# Designing a minibinder against arsenate reductase

The target is arsenate reductase from *Pricia antarctica*, possibly a single domain of it, and the binder is a 66-residue miniprotein.

Target sequence: MSELATSTREIILFYNPNRDSAKQTLGYAKGEGFPVRDVDILKNGFTGIQLEELADLLQVKIEGLVNKNHPDYEEHYKNVDFDDNDWIKILRKNPELIREPIAIRGKKAMFVETPSDLSRL

Starting binder sequence: MTREEKDRRFRELLKEFGLYSEDDPPQSIEEMAQDVRIGAKLGKFFPEYREQAERLREFFEREFLR

Structure prediction before any mutation:
Amino acid sequence: MSELATSTREIILFYNPNRDSAKQTLGYAKGEGFPVRDVDILKNGFTGIQLEELADLLQVKIEGLVNKNHPDYEEHYKNVDFDDNDWIKILRKNPELIREPIAIRGKKAMFVETPSDLSRL
Amino acid sequence: MTREEKDRRFRELLKEFGLYSEDDPPQSIEEMAQDVRIGAKLGKFFPEYREQAERLREFFEREFLR
């Protein structure tokens, strides 16, 4: 049974409230009237199973969930020989490293590069 | 040392690696072993972590393994 909550009727939007990209995406969704349920990833931590399900839906490896533009990536994580379980532990303890926003509707998931990407769900 | 004190000391060492949150429950031996392996990998790639990684491993082996 899936641990990751999804819906066929609304977009589930995982975001970091400290990022302007999240504010822009939420503002666009409200302005366009998209049915969105927003989830603050800093307050609502992912389990390891949820991270695996998320990576599967996005069609990336666990390491693909890492924001490689995060300032700490080069100094603490890049090129280290972490396996998937290591990355899961790191992302669970450091959710600000998670690449976001992430939008899901039904079985379709995407990283939101621009707010208008939400129209493709 | 009591088990509670051992856990607290282990968590203090973990802070240097970004592997500890204030809300974390006590960890299993297997979870601690993973933390030690993550620390070792960091020490291998980043010399500034080497001493911290060794302290973590030594504390774990001494206080939680026989």

The site runs from about Glu74 to Asn94 of the target, where a loop carrying Val80 and Phe82 links two helical segments. Glu75 and His76 lie on one side, and Asp86, Lys89 and Lys93 on the other. The binder meets this mixed nonpolar and charged surface with its second helix, the neighboring loops and part of its third helix.

All structures and binding effects here come from computed models of the complex, not from measurement. Each design makes one or more swaps in the template, meaning the best binder so far, and is compared with it.

## 1. Ile38Arg

Ile38, in the binder's second helix, rests against the target's Phe82, Asp86 and Lys89. Swapping it for arginine is predicted to weaken binding greatly, and the model finds no reliable bound arrangement. A long, charged side chain probably fits poorly between an aromatic ring and a lysine, even with an aspartate nearby.

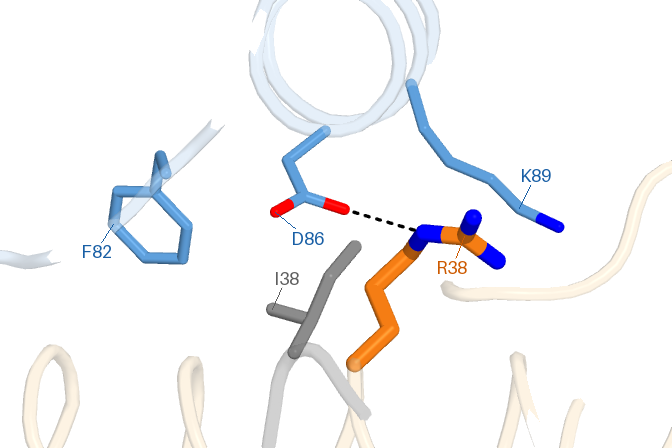
Ile38Arg is shown with the old side chain in gray, the new one in orange and target residues Phe82, Asp86 and Lys89 in blue. Here and below, any dashes link polar atoms that lie close in one sampled model; the text counts only contacts that most of the models share.

## 2. Phe46Gly

Glycine replaces Phe46, a binder loop residue that lies against the target's Glu75, His76 and Val80. The design ranks far lower, with no dependable position on the target. Removing the ring presumably sacrifices nonpolar contact, and glycine may also loosen the loop.

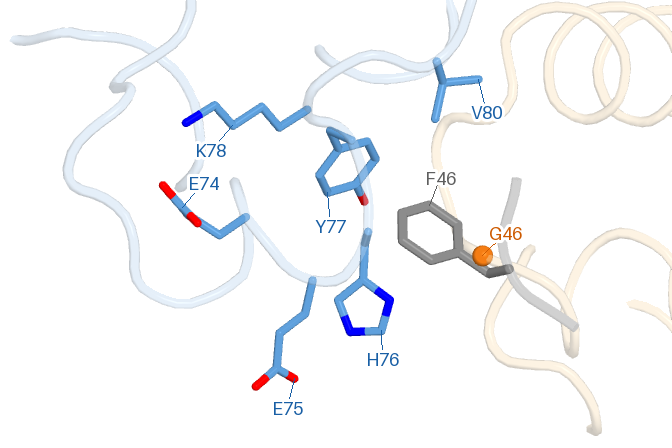
Phe46Gly is overlaid on the template's pose near target residues Glu75, His76 and Val80.

## 3. Leu19Trp

Leu19, in a binder loop, only grazes the target's Lys89, Ile90 and Lys93. With tryptophan here, the design is much less likely to bind, by the model. The complex is too uncertain to assign contacts, although the bulky ring may be hard for this loop to accommodate.

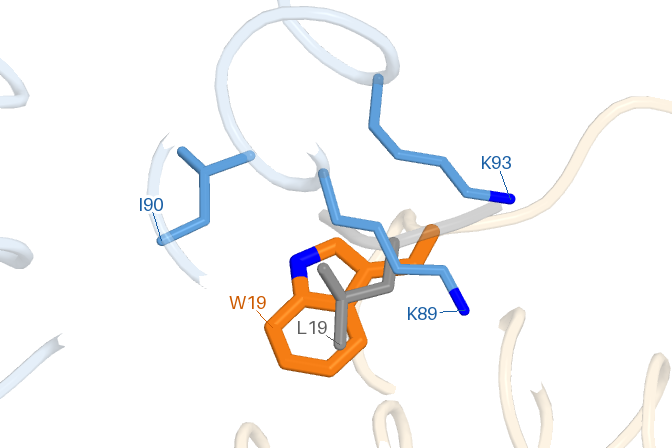
Leu19Trp appears beside target residues Lys89, Ile90 and Lys93.

## 4. Leu19Ala

The same leucine, in light contact with the target's Lys89, Ile90 and Lys93, now becomes alanine. The calculation disfavors this swap. Ala19 brushes the target's His76, Tyr77 and Asn94, and binder Gly18 loses its backbone hydrogen bond to Asn94. New contacts from binder Glu31 and Gln34 to target Lys89 evidently do not compensate. Leucine may help position the loop.

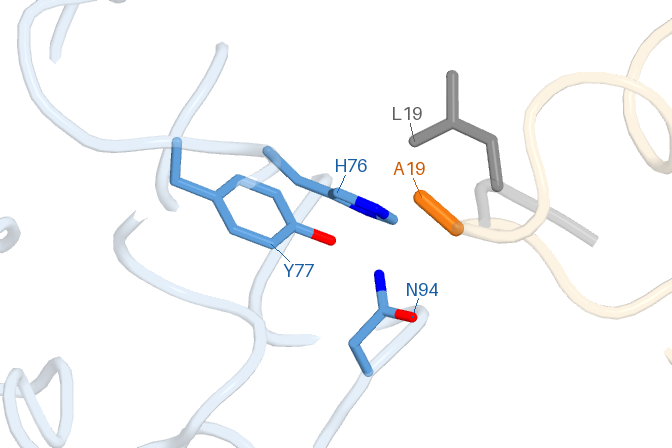
Leu19Ala is shown near target His76, Tyr77 and Asn94, with the old binder overlaid on the new pose.

## 5. Leu42Ser and Phe45Asn

In the binder's second helix, Leu42 touches the target's Phe82, while Phe45 covers its Asn79 and Val80. Changing them to serine and asparagine, respectively, ranks far lower and yields no credible complex. Lost nonpolar contact with the target loop is a plausible cause, but this design cannot separate the two swaps.

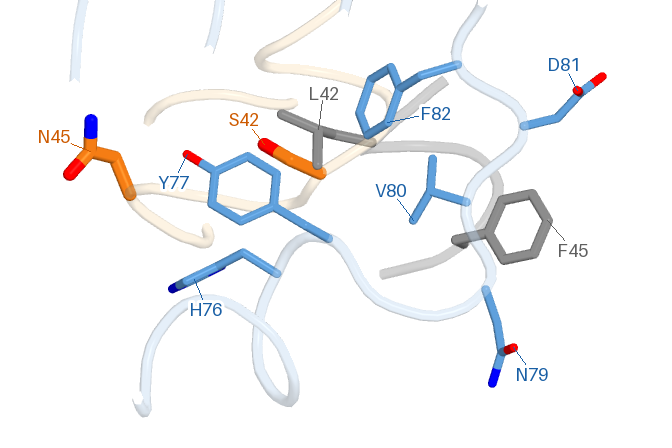
Leu42Ser and Phe45Asn are drawn with target residues including Asn79, Val80 and Phe82.

## 6. Ile38Arg and Phe45Trp

Arginine again replaces binder Ile38, which contacts target Phe82, Asp86 and Lys89, and tryptophan replaces Phe45, next to target Asn79 and Val80. Predicted binding is much weaker, and the binder cannot be placed reliably. Since Ile38Arg does this alone, the result says little about tryptophan beyond its failure to rescue the design.

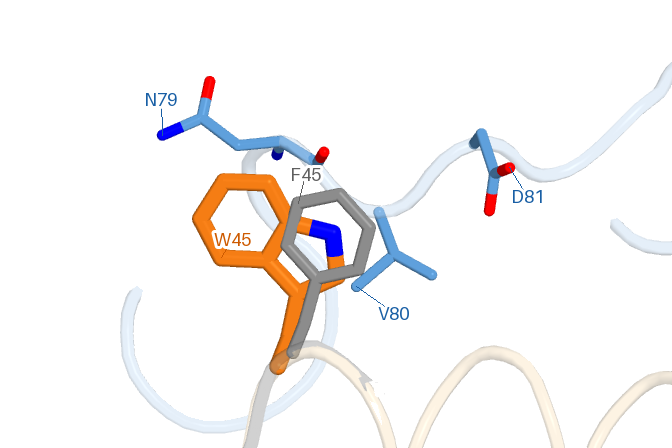
Phe45Trp is overlaid on the template's pose beside target Asn79, Val80 and Asp81.

## 7. Ser21Asp and Lys41Ile

Aspartate replaces binder Ser21, a loop residue that skims target Lys93, and isoleucine replaces Lys41 in the second helix. That lysine lies against the target's Asp81 and Phe82, hydrogen-bonds to the Asp81 backbone and forms a salt bridge with Asp86. The pair is strongly disfavored by the calculation, and no trustworthy complex emerges. Isoleucine cannot make lysine's polar interactions, which may explain the result, though Asp21 could contribute.

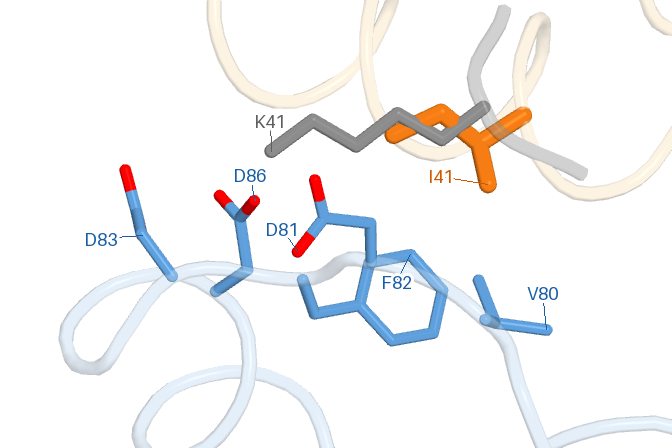
Lys41Ile is shown with target residues including Asp81, Phe82 and Asp86.

## 8. Gln34His and Leu42Ile

Histidine replaces binder Gln34, which hydrogen-bonds to the target's Asp86 and the backbone of Asn85. Farther along the second helix, isoleucine replaces Leu42, against target Phe82. Together the swaps are predicted to strengthen binding, and this design becomes the template.

His34 keeps a hydrogen bond to Asp86 and lies against target Asn85 and Lys89, while Ile42 stays on Phe82. Binder Glu31 gains a backbone hydrogen bond to Lys89. Meanwhile, target Asp81 loses its packing with binder Lys41 and its salt bridge with binder Lys44. The helix may sit more snugly with a flat ring at one position and altered branching at the other, but neither swap can be credited alone.

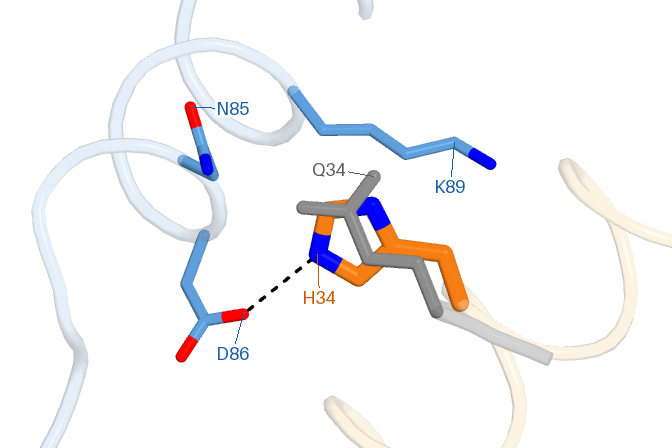
Gln34His appears with target residues Asn85, Asp86 and Lys89.

## 9. Ser21Asn

In the new template, binder Ser21 makes no lasting contact with the target. Asparagine in its place leaves predicted binding about the same, and the template keeps serine. Asn21 only just reaches target Lys93, so exchanging these small polar residues probably matters little to the interface.

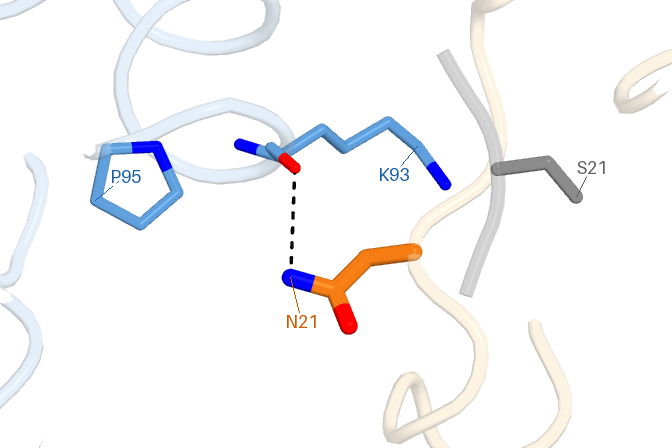
Ser21Asn is drawn near target residues Lys93 and Pro95.

## 10. Lys41Gln

Glutamine replaces binder Lys41, which engages the target's Asp81 backbone, Phe82 and Asp86. By the model, this design is far less likely to bind, and its placement is unresolved. Glutamine can donate hydrogen bonds but is shorter and uncharged, suggesting that lysine's reach and its salt bridge to Asp86 matter.

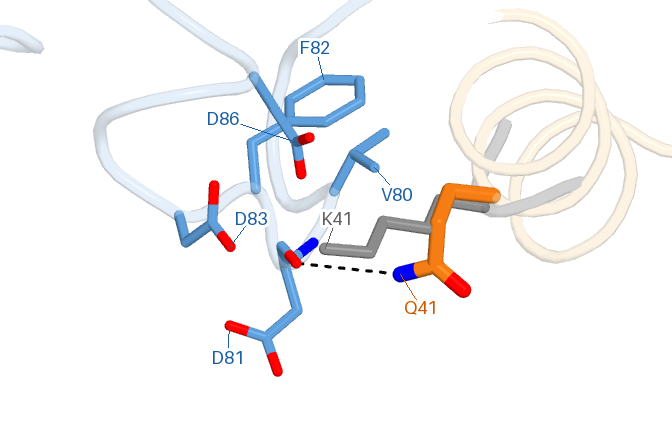
Lys41Gln is shown beside target residues including Asp81, Phe82 and Asp86.

## 11. Leu19Trp

Tryptophan is tried in the current template, where binder Leu19 lightly touches target Asn94. The design ranks far lower. Trp19 hydrogen-bonds to the target's Tyr77 and presses against Ile90 and Lys93, so the contacts do not explain the decline. A side chain can add interactions without improving the modelled complex as a whole.

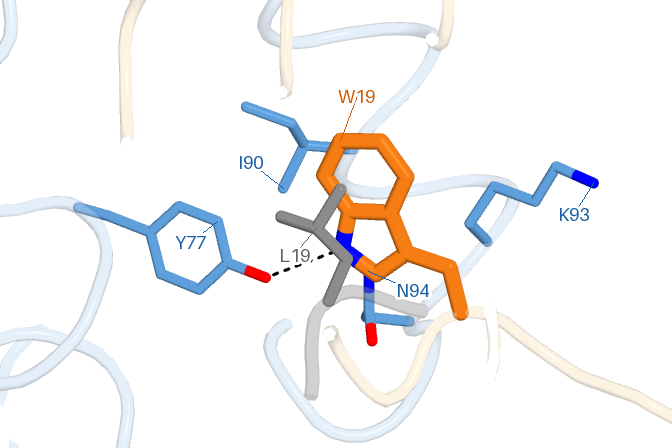
Leu19Trp is shown with target Tyr77, Ile90, Lys93 and Asn94, with the old binder overlaid on the new pose.

## 12. Glu22Val and Gln27Leu

Valine and leucine replace the binder loop residues Glu22, which has no persistent target contact, and Gln27, which hydrogen-bonds to target Lys93. The swaps are predicted to weaken binding sharply. Neither new residue holds a contact with the target. The lost hydrogen bond may be responsible, as may a change in the shape of a more hydrophobic loop.

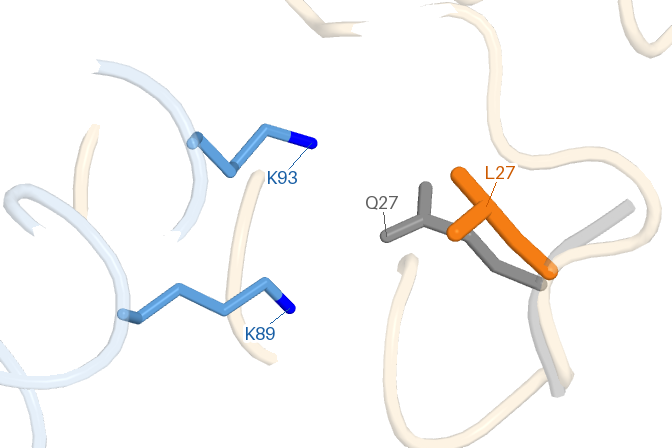
Gln27Leu appears near target residues Lys89 and Lys93.

## 13. Ile38Pro and Phe46Met

Proline replaces binder Ile38, now nestled among target Phe82, Asp86, Lys89 and Ile90. Methionine replaces binder Phe46, against target Glu75, His76 and Val80. The calculation heavily disfavors the pair and gives no convincing complex. Proline tends to disrupt a helix and methionine lacks a broad aromatic face, so either could be the cause.

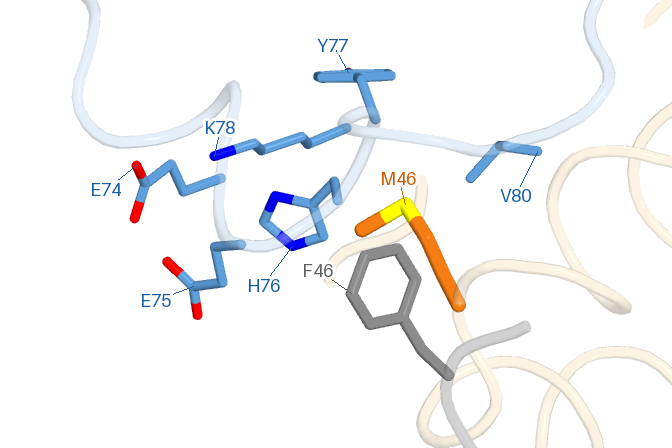
Phe46Met is overlaid on the template's pose near target Glu75, His76 and Val80.

## 14. His34Ser

Binder His34 lies against the target's Asn85 and Lys89 and hydrogen-bonds to Asp86. A swap to serine ranks far lower. Ser34 retains only a faint contact with Lys89. Glutamine and histidine both reach Asp86 from this position, whereas serine, although polar, is apparently too short.

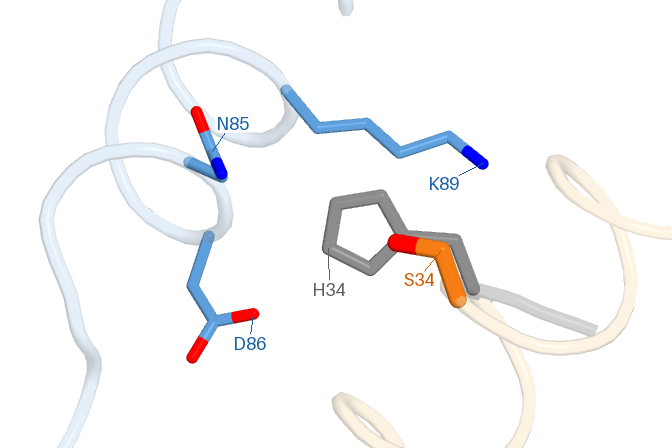
His34Ser is drawn with target residues Asn85, Asp86 and Lys89.

## 15. Leu19Met

Methionine takes the place of binder Leu19, at the edge of target Asn94. The design is less likely to bind, by the model. Met19 makes glancing contacts with the target's Tyr77, Lys93 and Asn94, which offer no clear explanation. Taken with alanine and tryptophan, the result suggests that the loop prefers leucine's particular shape.

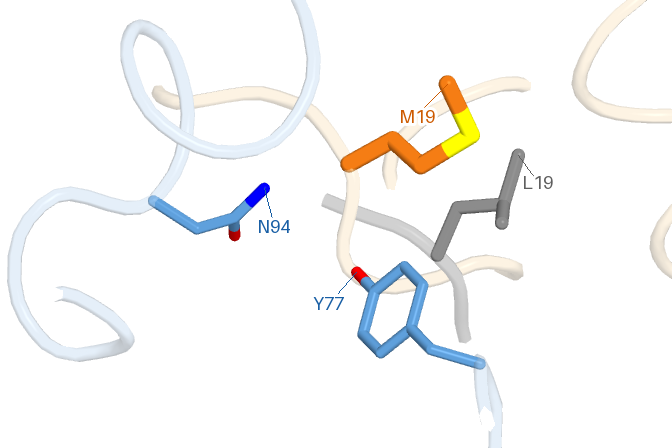
Leu19Met appears beside target residues Tyr77 and Asn94.

## 16. Ile42Lys and Tyr49Leu

Lysine replaces binder Ile42, next to target Phe82. Leucine replaces Tyr49 of the binder's third helix, which hydrogen-bonds to target Glu75 and His76 and leans on the latter. Predicted binding falls steeply, leaving no well-defined complex. Placing a charge against Phe82 and removing tyrosine's hydrogen bonds are both plausible costs, and their shares are unknown.

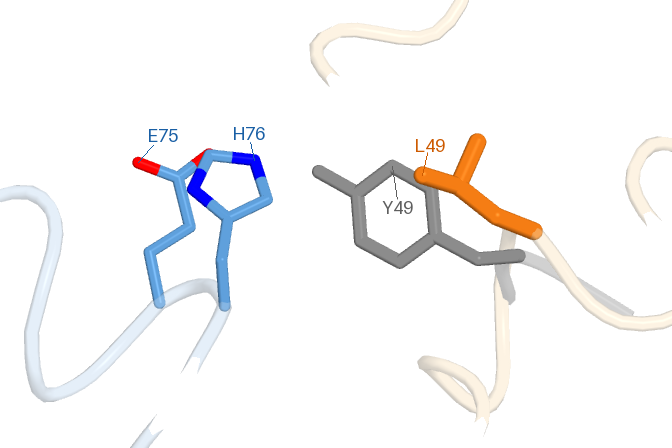
Tyr49Leu is overlaid on the template's pose beside target Glu75 and His76.

## 17. Leu19Pro and Ile42Leu

Binder Leu19, which brushes target Asn94, becomes proline, and binder Ile42, on target Phe82, returns to leucine. This combination is strongly disfavored by the calculation. Pro19 meets target His76, Leu42 still contacts Phe82, and binder Lys41 and Lys44 recover their earlier interactions with target Asp81. The sensitivity of position 19 suggests that proline distorts the loop, though the reversal at 42 may also count.

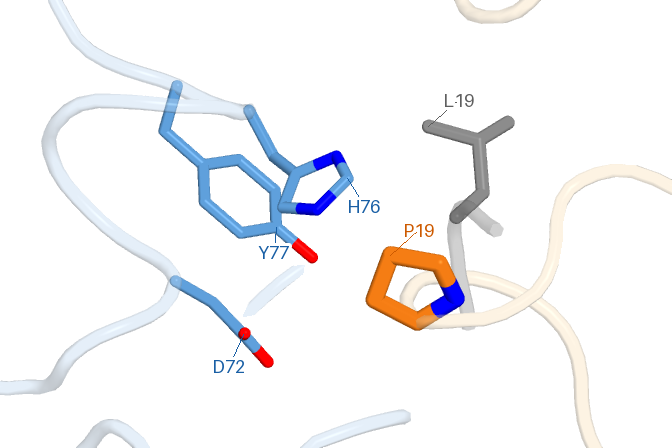
Leu19Pro is shown with target residues Asp72, His76 and Tyr77.

## 18. Lys41Phe

Phenylalanine replaces binder Lys41, the link to the target's Asp81 backbone, Phe82 and Asp86. The design ranks far below the template and has no reliable docking position. A ring might pack against Phe82, but like isoleucine and glutamine it cannot form a salt bridge with Asp86, which is probably their shared weakness.

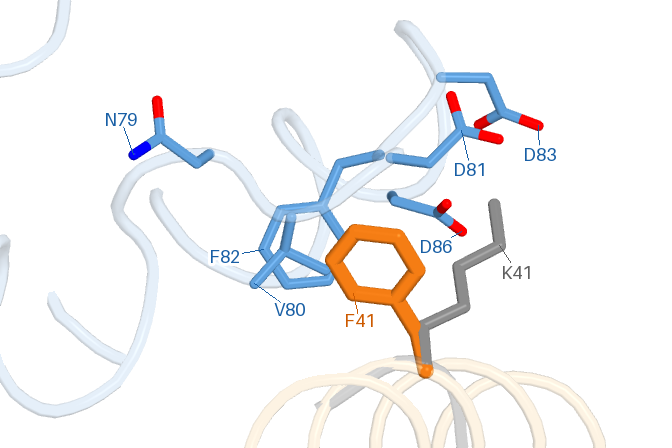
Lys41Phe is overlaid on the template's pose near target Asp81, Phe82 and Asp86.

## 19. Phe45Asn

Asparagine replaces binder Phe45, which lies over the target's Asn79 and Val80. By the model, this design is more likely to bind, and it becomes the template. Asn45 keeps contact with Val80 and adds a hydrogen bond to the backbone of target Lys78. A small amide seems to suit this loop's available backbone better than a nonpolar ring does. Design 5 contains the same swap, so its decline now points toward Leu42Ser, although the templates differ.

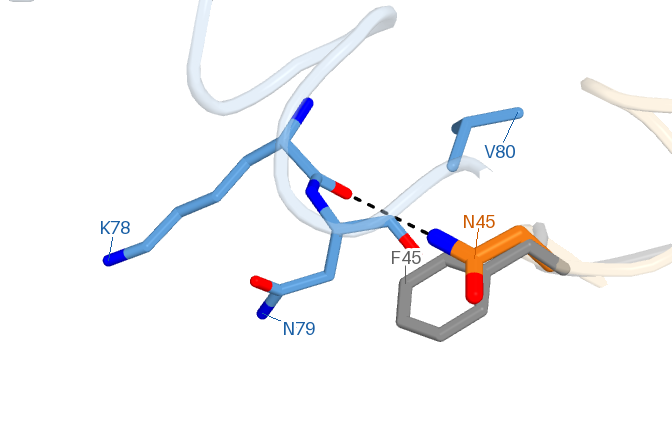
Phe45Asn appears with target residues Lys78, Asn79 and Val80.

## The resulting binder

Design 19 is the best overall. It carries Gln34His, Leu42Ile and Phe45Asn, and it ranks far higher than the starting binder, with a confidently predicted interface.

Final binder sequence: MTREEKDRRFRELLKEFGLYSEDDPPQSIEEMAHDVRIGAKIGKNFPEYREQAERLREFFEREFLR

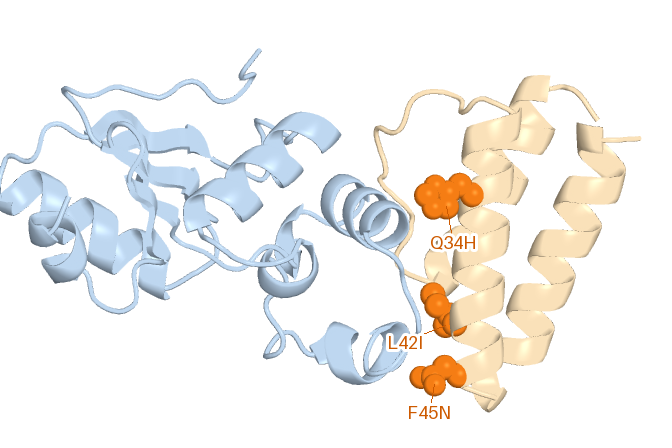
The whole final complex shows the target in pale blue and the binder in pale orange, with side chains that differ from the start as orange spheres.

## What this target wants from a binder

The predictions favor a helix with branched nonpolar residues, Ile38 and Ile42, against the target's Phe82. Around them, they favor polar side chains with enough reach: binder His34 and the positively charged Lys41 both engage target Asp86, while binder Asp35 pairs with target Lys89. At binder position 45, asparagine bonded to the target's backbone is preferred to phenylalanine.

At the edges, the favored design keeps the aromatic Phe46 and Tyr49 against the target's Glu75 and His76, and the polar Asp24 and Gln27 against target Lys93. The backbone of binder residues 16 to 18 hydrogen-bonds to target His76, Tyr77 and Asn94. The adjacent binder Leu19, which finally rests on target Ile90, is preferred to every replacement tried.

The calculations argue against arginine at binder position 38, an uncharged residue at 41, serine at 34 and glycine at 46. Paired swaps also caution, less conclusively, against polar or charged residues at 42, proline in the contact helix, loss of Tyr49 and hydrophobic replacements at 22 and 27.